# Shaping a minibinder for aspartate 1-decarboxylase

A valine on a strand near the end of bacterial aspartate 1-decarboxylase offers a small, greasy knob for a binder to grip. Around it lie a proline, a methionine, accessible backbone groups and the side of a helix. Our starting design, a 69-residue minibinder, meets this surface with two helices.

Target sequence: MLRCFLRAKIHRAMLTGADRDYIGSISIDPALLRAADIAPFEQVDVYNVDNGERLTTYAIEGKPGEICLNGAAACKGEPGQRVIIAAYAYLTPEDVPALAPRVVICGPGNVMIAPQ

Starting binder: HHLSRREKREREEMIEELREQFEELLEYFEEVQALAEQNPNDKELQKEEREVRSELSAISFRILELQNQ

Computed backbone of the complex, before any changes:
């Protein structure tokens, strides 16, 4: 039996753009993707903490500091709003004890702040 | 791995120093970022913003590495 678990979270990310004319996705600073171990085209959920919107999309590499909602996702937020970006994994019971969710905290400019 | 008491203390001291460096550099970064936004055609400011951002990321990853020892 597989169960769904949080695998990674990018917390307090600030939207830098919303681009309705691009392919549906979320563009994310490559350093944040690396820190969260989220691959390009990996499915992510995005929770907008300022307006309560939620969406499912996939990650792509953006520019440094960039967090941009693309395509239909662009109607779910505006630059300056904060979002949580979450990735999930389906785990067997044998893999659950080894789960160590990666939590990445964003500071000013979407720079990663090291966990305390 | 089994770090000695001295090795654990040295690791903690290195992490503390890196956090101080990060905080100082972050304050500088915020100033550079504001200037770069106000001057989008200034190639030197744009380059400086990217370099400082990269340094901040490197410090954060170094702290993560030490925490996982």
């Amino acid at each position: 039996m597989l169960r769904c678990f949080l695998r990674a979270k990018i917390h307090r990310a600030m939207l830098t753009g919303a681009d309705r004319d691009y392919i549906g996705s979320i563009s994310i600073d490559p350093a944040l993707l690396r820190a969260a171990d989220i691959a390009p085209f990996e499915q992510v959920d995005v929770y907008n903490v300022d307006n309560g919107e939620r969406l499912t999309t996939y990650a792509i590499e953006g520019k440094p500091g960039e967090i941009c909602l693309n395509g239909a996702a662009a109607c779910k937020g505006e630059p300056g709003q904060r979002v949580i970006i979450a990735a999930y994994a389906y785990l067997t019971p044998e893999d659950v004890p080894a789960l160590a969710p990666r939590v990445v905290i964003c500071g000013p400019g979407n720079v990663m702040i090291a966990p305390q | 791995h089994h770090l000695s008491r001295r090795e654990k203390r040295e690791r903690e001291e290195m992490i503390e120093e890196l956090r101080e460096q990060f905080e100082e550099l972050l304050e500088y970064f915020e100033e550079v970022q504001a200037l770069a936004e106000q001057n989008p055609n200034d190639k030197e400011l744009q380059k400086e913003e990217r370099e400082v951002r990269s340094e901040l990321s490197a410090i954060s990853f170094r702290i993560l590495e030490l925490q996982n020892q």

Every structure and binding outcome here comes from computation, with nothing measured.

That valine is Val111, and the binder surrounds it with Phe22 and Phe29 from helix 1 and Leu56 from helix 2. Binder residues Leu26 and Glu30 lie against the target's Pro108, while the binder's Phe61 reaches the target helix. Each variant is compared with its parent, the best design so far.

## E30M+S57R

Problem: Should E30M+S57R be considered a predicted gain-of-binding variant?

Solution: No, it loses predicted binding, so the starting design stays. On helix 1, Met30 touches the target's Pro108 as glutamate did. On helix 2, Arg57 rests against the target's Ala31, which serine only grazed. The added contact does not explain the loss, and either substitution could be responsible.

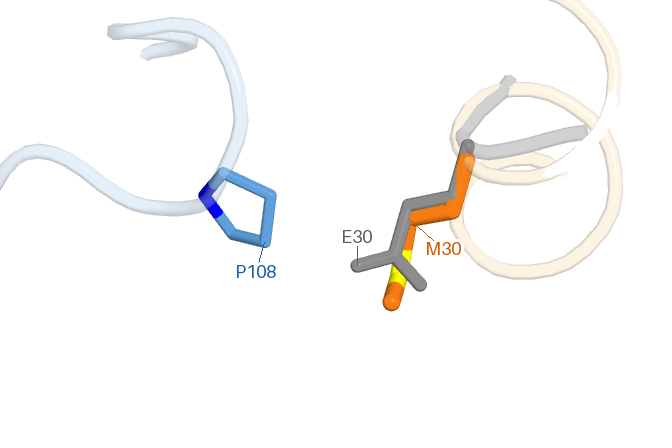
E30M beside the target's Pro108, with the old side chain gray, the new one orange and the target blue. Each close-up shows one of several predicted models, with close polar atoms joined by dashes; only those that persist from model to model count as bonds in the text.

## S57V+S60N

Problem: Will S57V+S60N let the binder engage the target more strongly in the model?

Solution: Yes, modelled binding is stronger, and this variant becomes the parent. Val57 settles against the target's Ala31, plausibly a good match between small nonpolar side chains. Asn60 keeps serine's backbone hydrogen bond and packing with the target's Met112 and also reaches Pro115, although the binder's Phe61 loses touch with Met112. The two helix 2 substitutions arrive together, so neither earns sole credit.

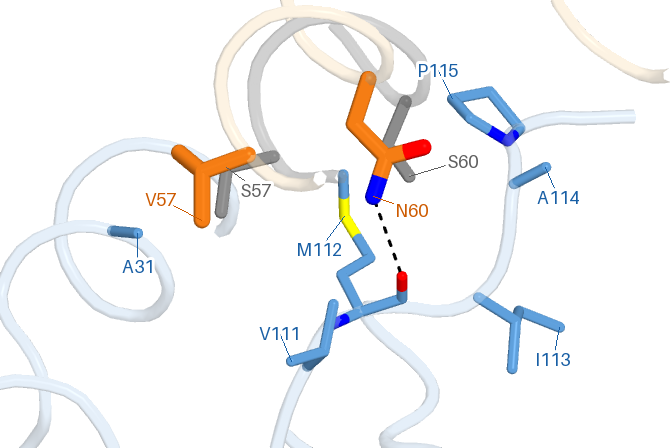
S57V and S60N with target residues including Ala31, Met112 and Pro115.

## L26W+N60G+L64N

Problem: Does L26W+N60G+L64N raise predicted binding?

Solution: It doesn't; it lowers it sharply, and the model cannot place the binder reliably. In the parent, Leu26, Asn60 and Leu64 meet the target's Pro108, Met112 and Pro115. Tryptophan adds bulk, glycine removes a side chain and tends to loosen helices, and asparagine makes a greasy contact polar. Any of these could hurt.

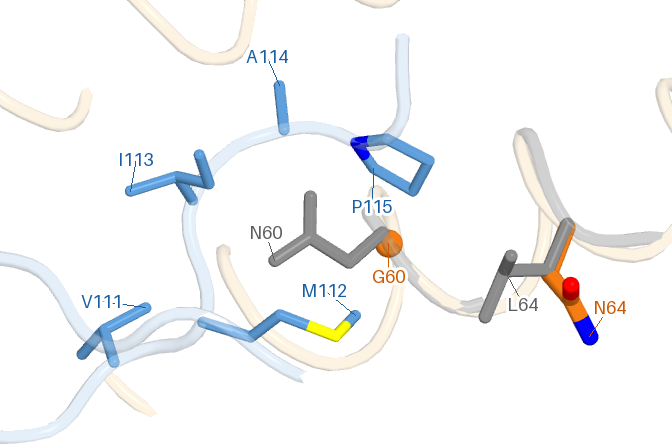
N60G and L64N overlaid on the parent's pose, along target residues Val111 to Pro115.

## F29Y+V57I+N60W

Problem: Do the predictions make F29Y+V57I+N60W a gain-of-binding variant?

Solution: No, predicted binding falls steeply, with no dependable bound arrangement. Tyr29 adds a hydroxyl to a ring that lay against the target's Val111, and Ile57 enlarges the side chain facing Ala31. Trp60 replaces a compact amide bonded to the target's Met112 backbone, where a large ring may not fit.

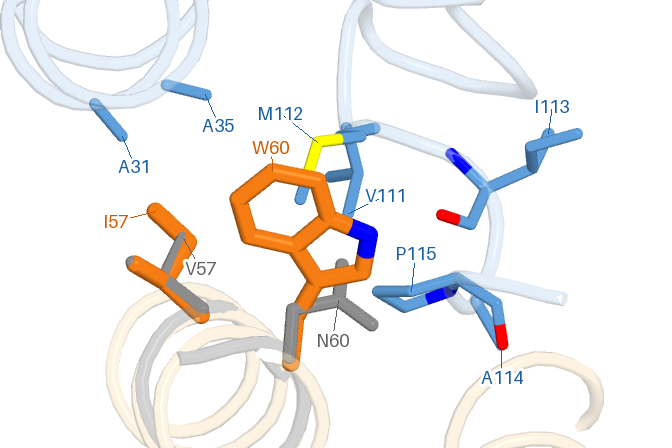
N60W and V57I superimposed on the parent's pose, near the target's Ala31, Ala35 and Met112.

## Q33L+E37K+D42S

Problem: Is Q33L+E37K+D42S expected to make the binder engage more strongly?

Solution: Yes, stronger binding is predicted, and all three substitutions carry forward. On helix 1, Gln33 only brushed the target's Pro108 and Gly109, whereas Leu33 sits against the proline's nonpolar ring. That is an appealing explanation, but it is not tested alone. Lys37 in helix 1 and Ser42 in the loop make no lasting target contact, nor did the acids they replace, yet they make the binder less negative and may contribute.

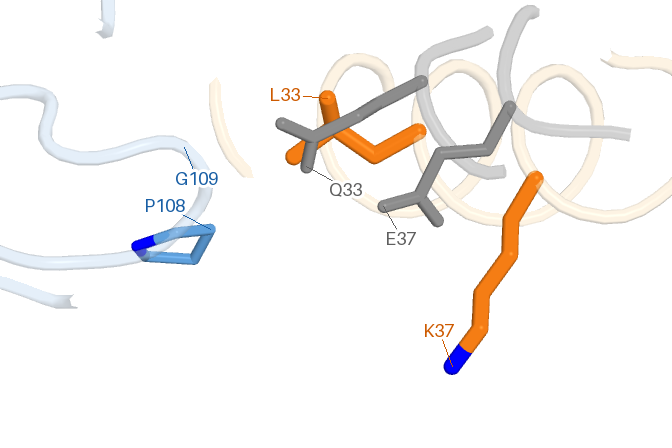
Q33L and E37K, shown with the target's Pro108 and Gly109.

## E12D+A36V+N39H

Problem: Does E12D+A36V+N39H increase computed binding?

Solution: It doesn't; computed binding is flat, and the parent stays. Binder positions 12 and 36 in helix 1 and 39 in the loop have no persistent contact with the target before or after, which probably explains the indifference.

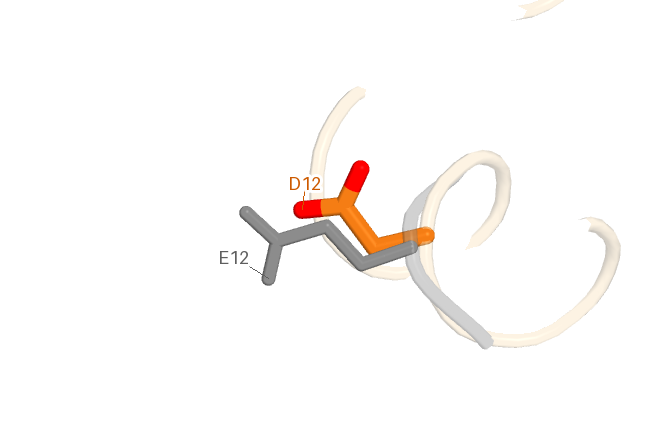
E12D, with no target residue near enough to draw.

## E44A+E65D

Problem: Should E44A+E65D count as a predicted gain of binding?

Solution: No, the prediction is neutral, and neither substitution is kept. One helix 2 glutamate loses its charge and the other is shortened, but neither position engages the target steadily in either form.

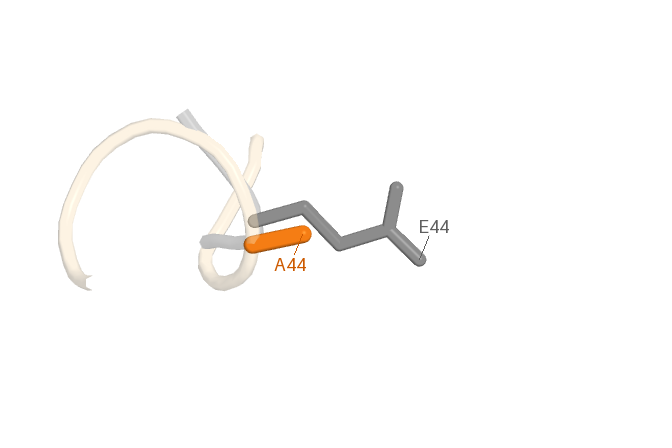
E44A, with no target residue within drawing range.

## Q21E+A36V+N39H

Problem: Will Q21E+A36V+N39H give the binder a stronger modelled grip?

Solution: No, it is predicted to bind about as strongly, so the parent is retained. A36V and N39H return, now with an added negative charge at position 21 of helix 1. Old and new side chains alike stay out of regular contact with the target.

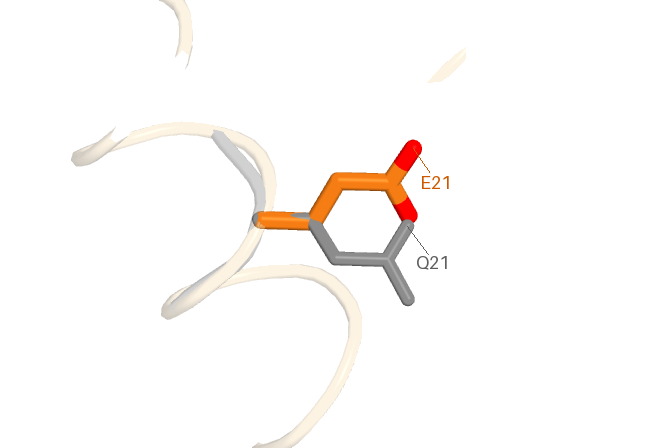
Q21E, with no target residue close enough to appear.

## F29T+N60L+F61E

Problem: Is F29T+N60L+F61E predicted to raise binding?

Solution: It isn't; predicted binding drops heavily, and the binder's placement becomes uncertain. Thr29 removes the ring covering the target's Val111, and the Leu60 side chain cannot hydrogen-bond to the Met112 backbone. Glu61 puts a charge where phenylalanine lay across the target's Ala31, Arg34 and Ala35. Each is a plausible cost.

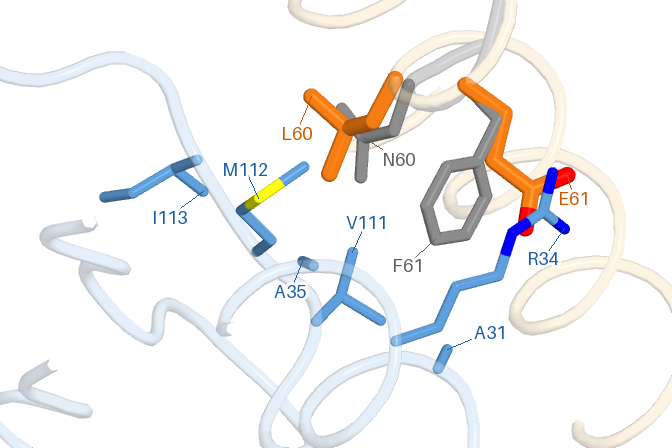
N60L and F61E laid over the parent's pose, facing the target's Ala31, Arg34, Ala35 and Met112.

## F29Y+L56I+F61A

Problem: Is F29Y+L56I+F61A a gain-of-binding variant in the model?

Solution: No, it shows a large predicted loss, and no trustworthy docking emerges. In the parent, Phe29 and Leu56 both press on the target's Val111; here one gains a hydroxyl and the other branches closer to the backbone. Ala61 probably leaves much of the target helix uncovered, though the effects cannot be separated.

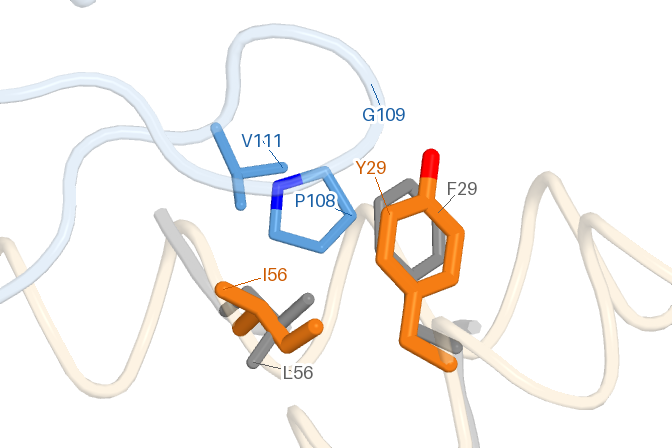
F29Y and L56I near the target's Pro108, Gly109 and Val111.

## L26M+F29H+R53I

Problem: Should we expect stronger engagement from L26M+F29H+R53I?

Solution: No, predicted engagement is far weaker, and the complex is poorly defined. The parent's Arg53, on helix 2, leans on the target's Pro64 and hydrogen-bonds to the Gly109 backbone, a bond isoleucine's side chain cannot make. Met26 and His29 also bring flexibility and polarity to positions that faced the target's nonpolar Pro108 and Val111.

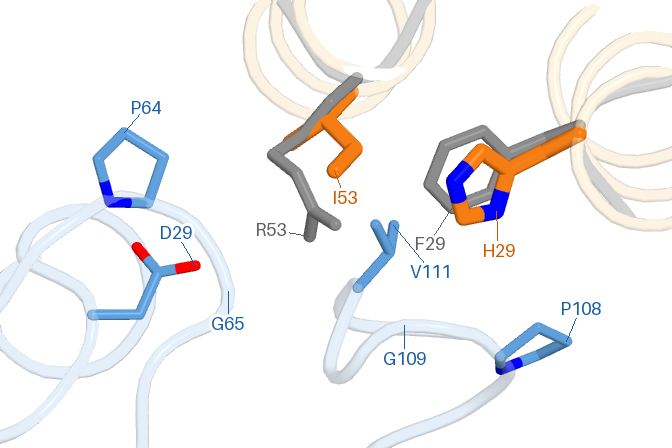
R53I and F29H overlaid on the parent's pose, with the target's Pro64, Gly109 and Val111.

## E30V+F61V

Problem: Does E30V+F61V improve modelled binding?

Solution: It doesn't; modelled binding is much lower, with no convincing bound position. Val30 shortens a side chain that reached the target's Pro108, and Val61 is probably too small to span Ala31, Arg34 and Ala35 on the target helix. Valine's modest preference for helices may add to the cost.

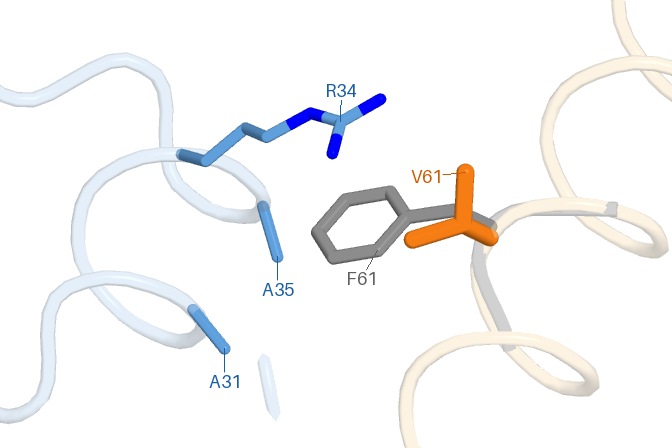
F61V placed on the parent's pose, opposite the target's Ala31, Arg34 and Ala35.

## L26W+F61Y

Problem: Should L26W+F61Y be classed as a computed gain of binding?

Solution: No, computed binding suffers a large loss. Trp26 keeps leucine's contact with the target's Pro108 and adds Gly107 and Val111, while the binder's Phe22 loses its hold on Val111. Tyr61 still leans on the target's Arg34, but trades packing against Ala31 and Ala35 for hydrogen bonds to their backbone. The new interactions may be worth less than the nonpolar packing they displace.

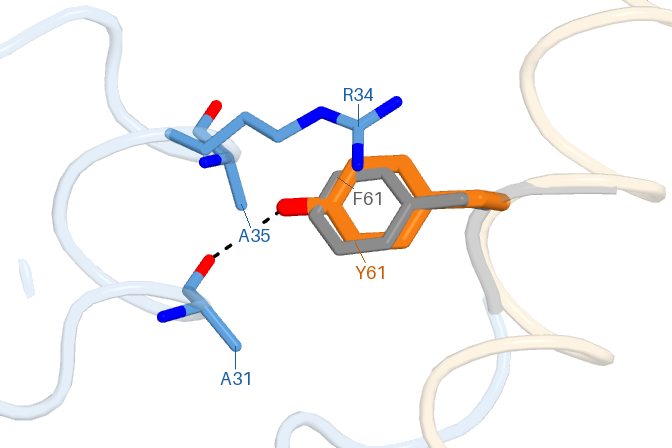
F61Y beside the target's Ala31, Arg34 and Ala35.

## L26W+E30F+R53H

Problem: Will L26W+E30F+R53H strengthen predicted engagement?

Solution: No, it is predicted to bind far less strongly, and the model settles on no reliable complex. Trp26 and Phe30 may crowd each other where leucine and glutamate shared the target's Pro108. His53 is shorter than arginine and may fail to reach the target's Pro64 and Gly109.

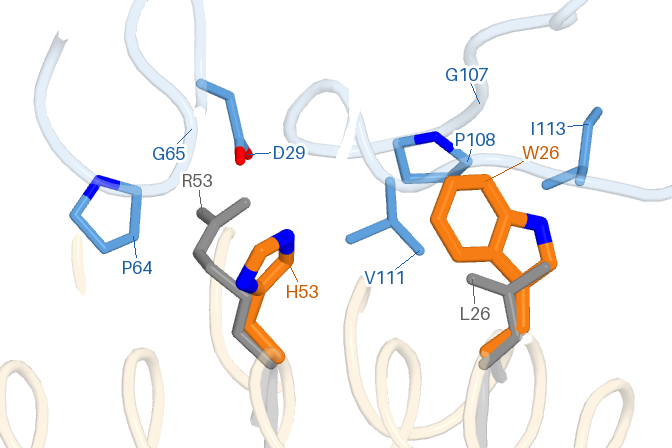
R53H and L26W superimposed on the parent's pose, around the target's Pro64, Pro108 and Val111.

## F22R+E30V+L56F

Problem: Does F22R+E30V+L56F raise computed binding?

Solution: It doesn't; it lowers it greatly. The parent's Phe22 nestled against the target's Val111 and Ile113, but Arg22 merely skims Gln116. Val30 and Phe56 preserve their predecessors' contacts with the target's Pro108 and Val111. The lost packing at position 22 is therefore the most visible suspect, although it is not isolated.

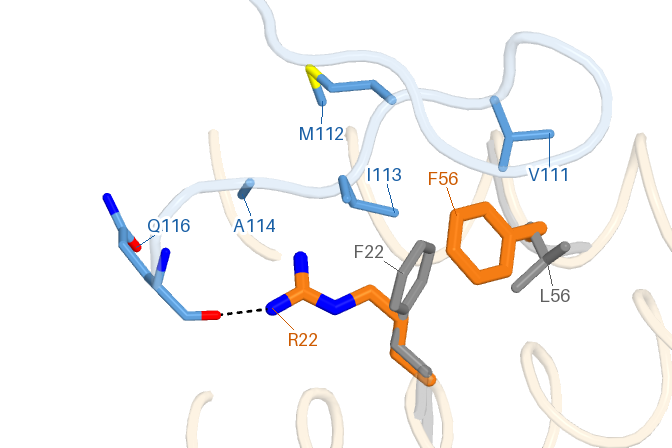
F22R and L56F with target residues including Val111, Ile113 and Gln116.

## F22M+R53H+L56M

Problem: Does F22M+R53H+L56M qualify as a predicted gain-of-binding variant?

Solution: No, predicted binding is far weaker, and the binder's position is left in doubt. Flexible methionines replace Phe22 and Leu56 around the target's Val111, where they may fit less snugly despite being nonpolar. His53 again puts the hydrogen bond to the target's Gly109 at risk.

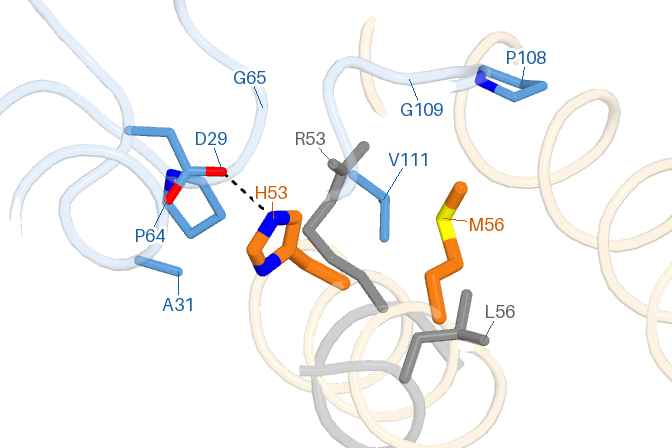
R53H and L56M near the target's Pro64, Gly109 and Val111.

## S57V+S60N+Q33L+E37K+D42S

The best design overall carries these five substitutions. Its predicted binding is far better than the starting design's, and its interface is modelled with confidence.

Final binder: HHLSRREKREREEMIEELREQFEELLEYFEEVLALAKQNPNSKELQKEEREVRSELVAINFRILELQNQ

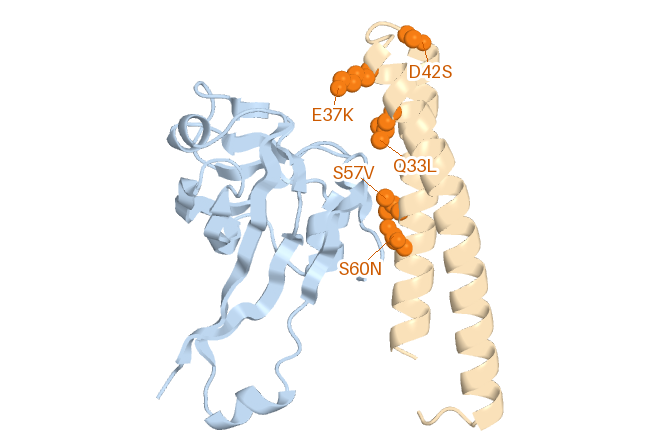
The whole final complex, with the target pale blue, the binder pale orange and the side chains that differ from the start as orange spheres.

## What this target wants

The predictions favor a fitted, mostly nonpolar cover over the target's Pro108 and Val111. Binder residues Phe22, Phe29 and Leu56 enclose the valine, with Phe22 also reaching the target's Ile113, while Leu26, Glu30 and Leu33 line the proline. Against the target helix, they favor a compact hydrophobic residue at binder position 57 and phenylalanine at 61.

The favored polar contacts go to the target's backbone: a long arginine at binder position 53 bonds to Gly109, and a small, polar asparagine at 60 bonds to Met112. The substitutions tried at binder positions 12, 21, 36, 39, 44 and 65, outside the interface, make little predicted difference.

Because substitutions always come in groups here, single-position preferences are inferences. With that caution, the predictions argue against tryptophan at binder positions 26 or 60, against giving up the hydrogen-bonding side chains at 53 and 60, and against shrinking or adding polarity to the phenylalanines at 22, 29 and 61.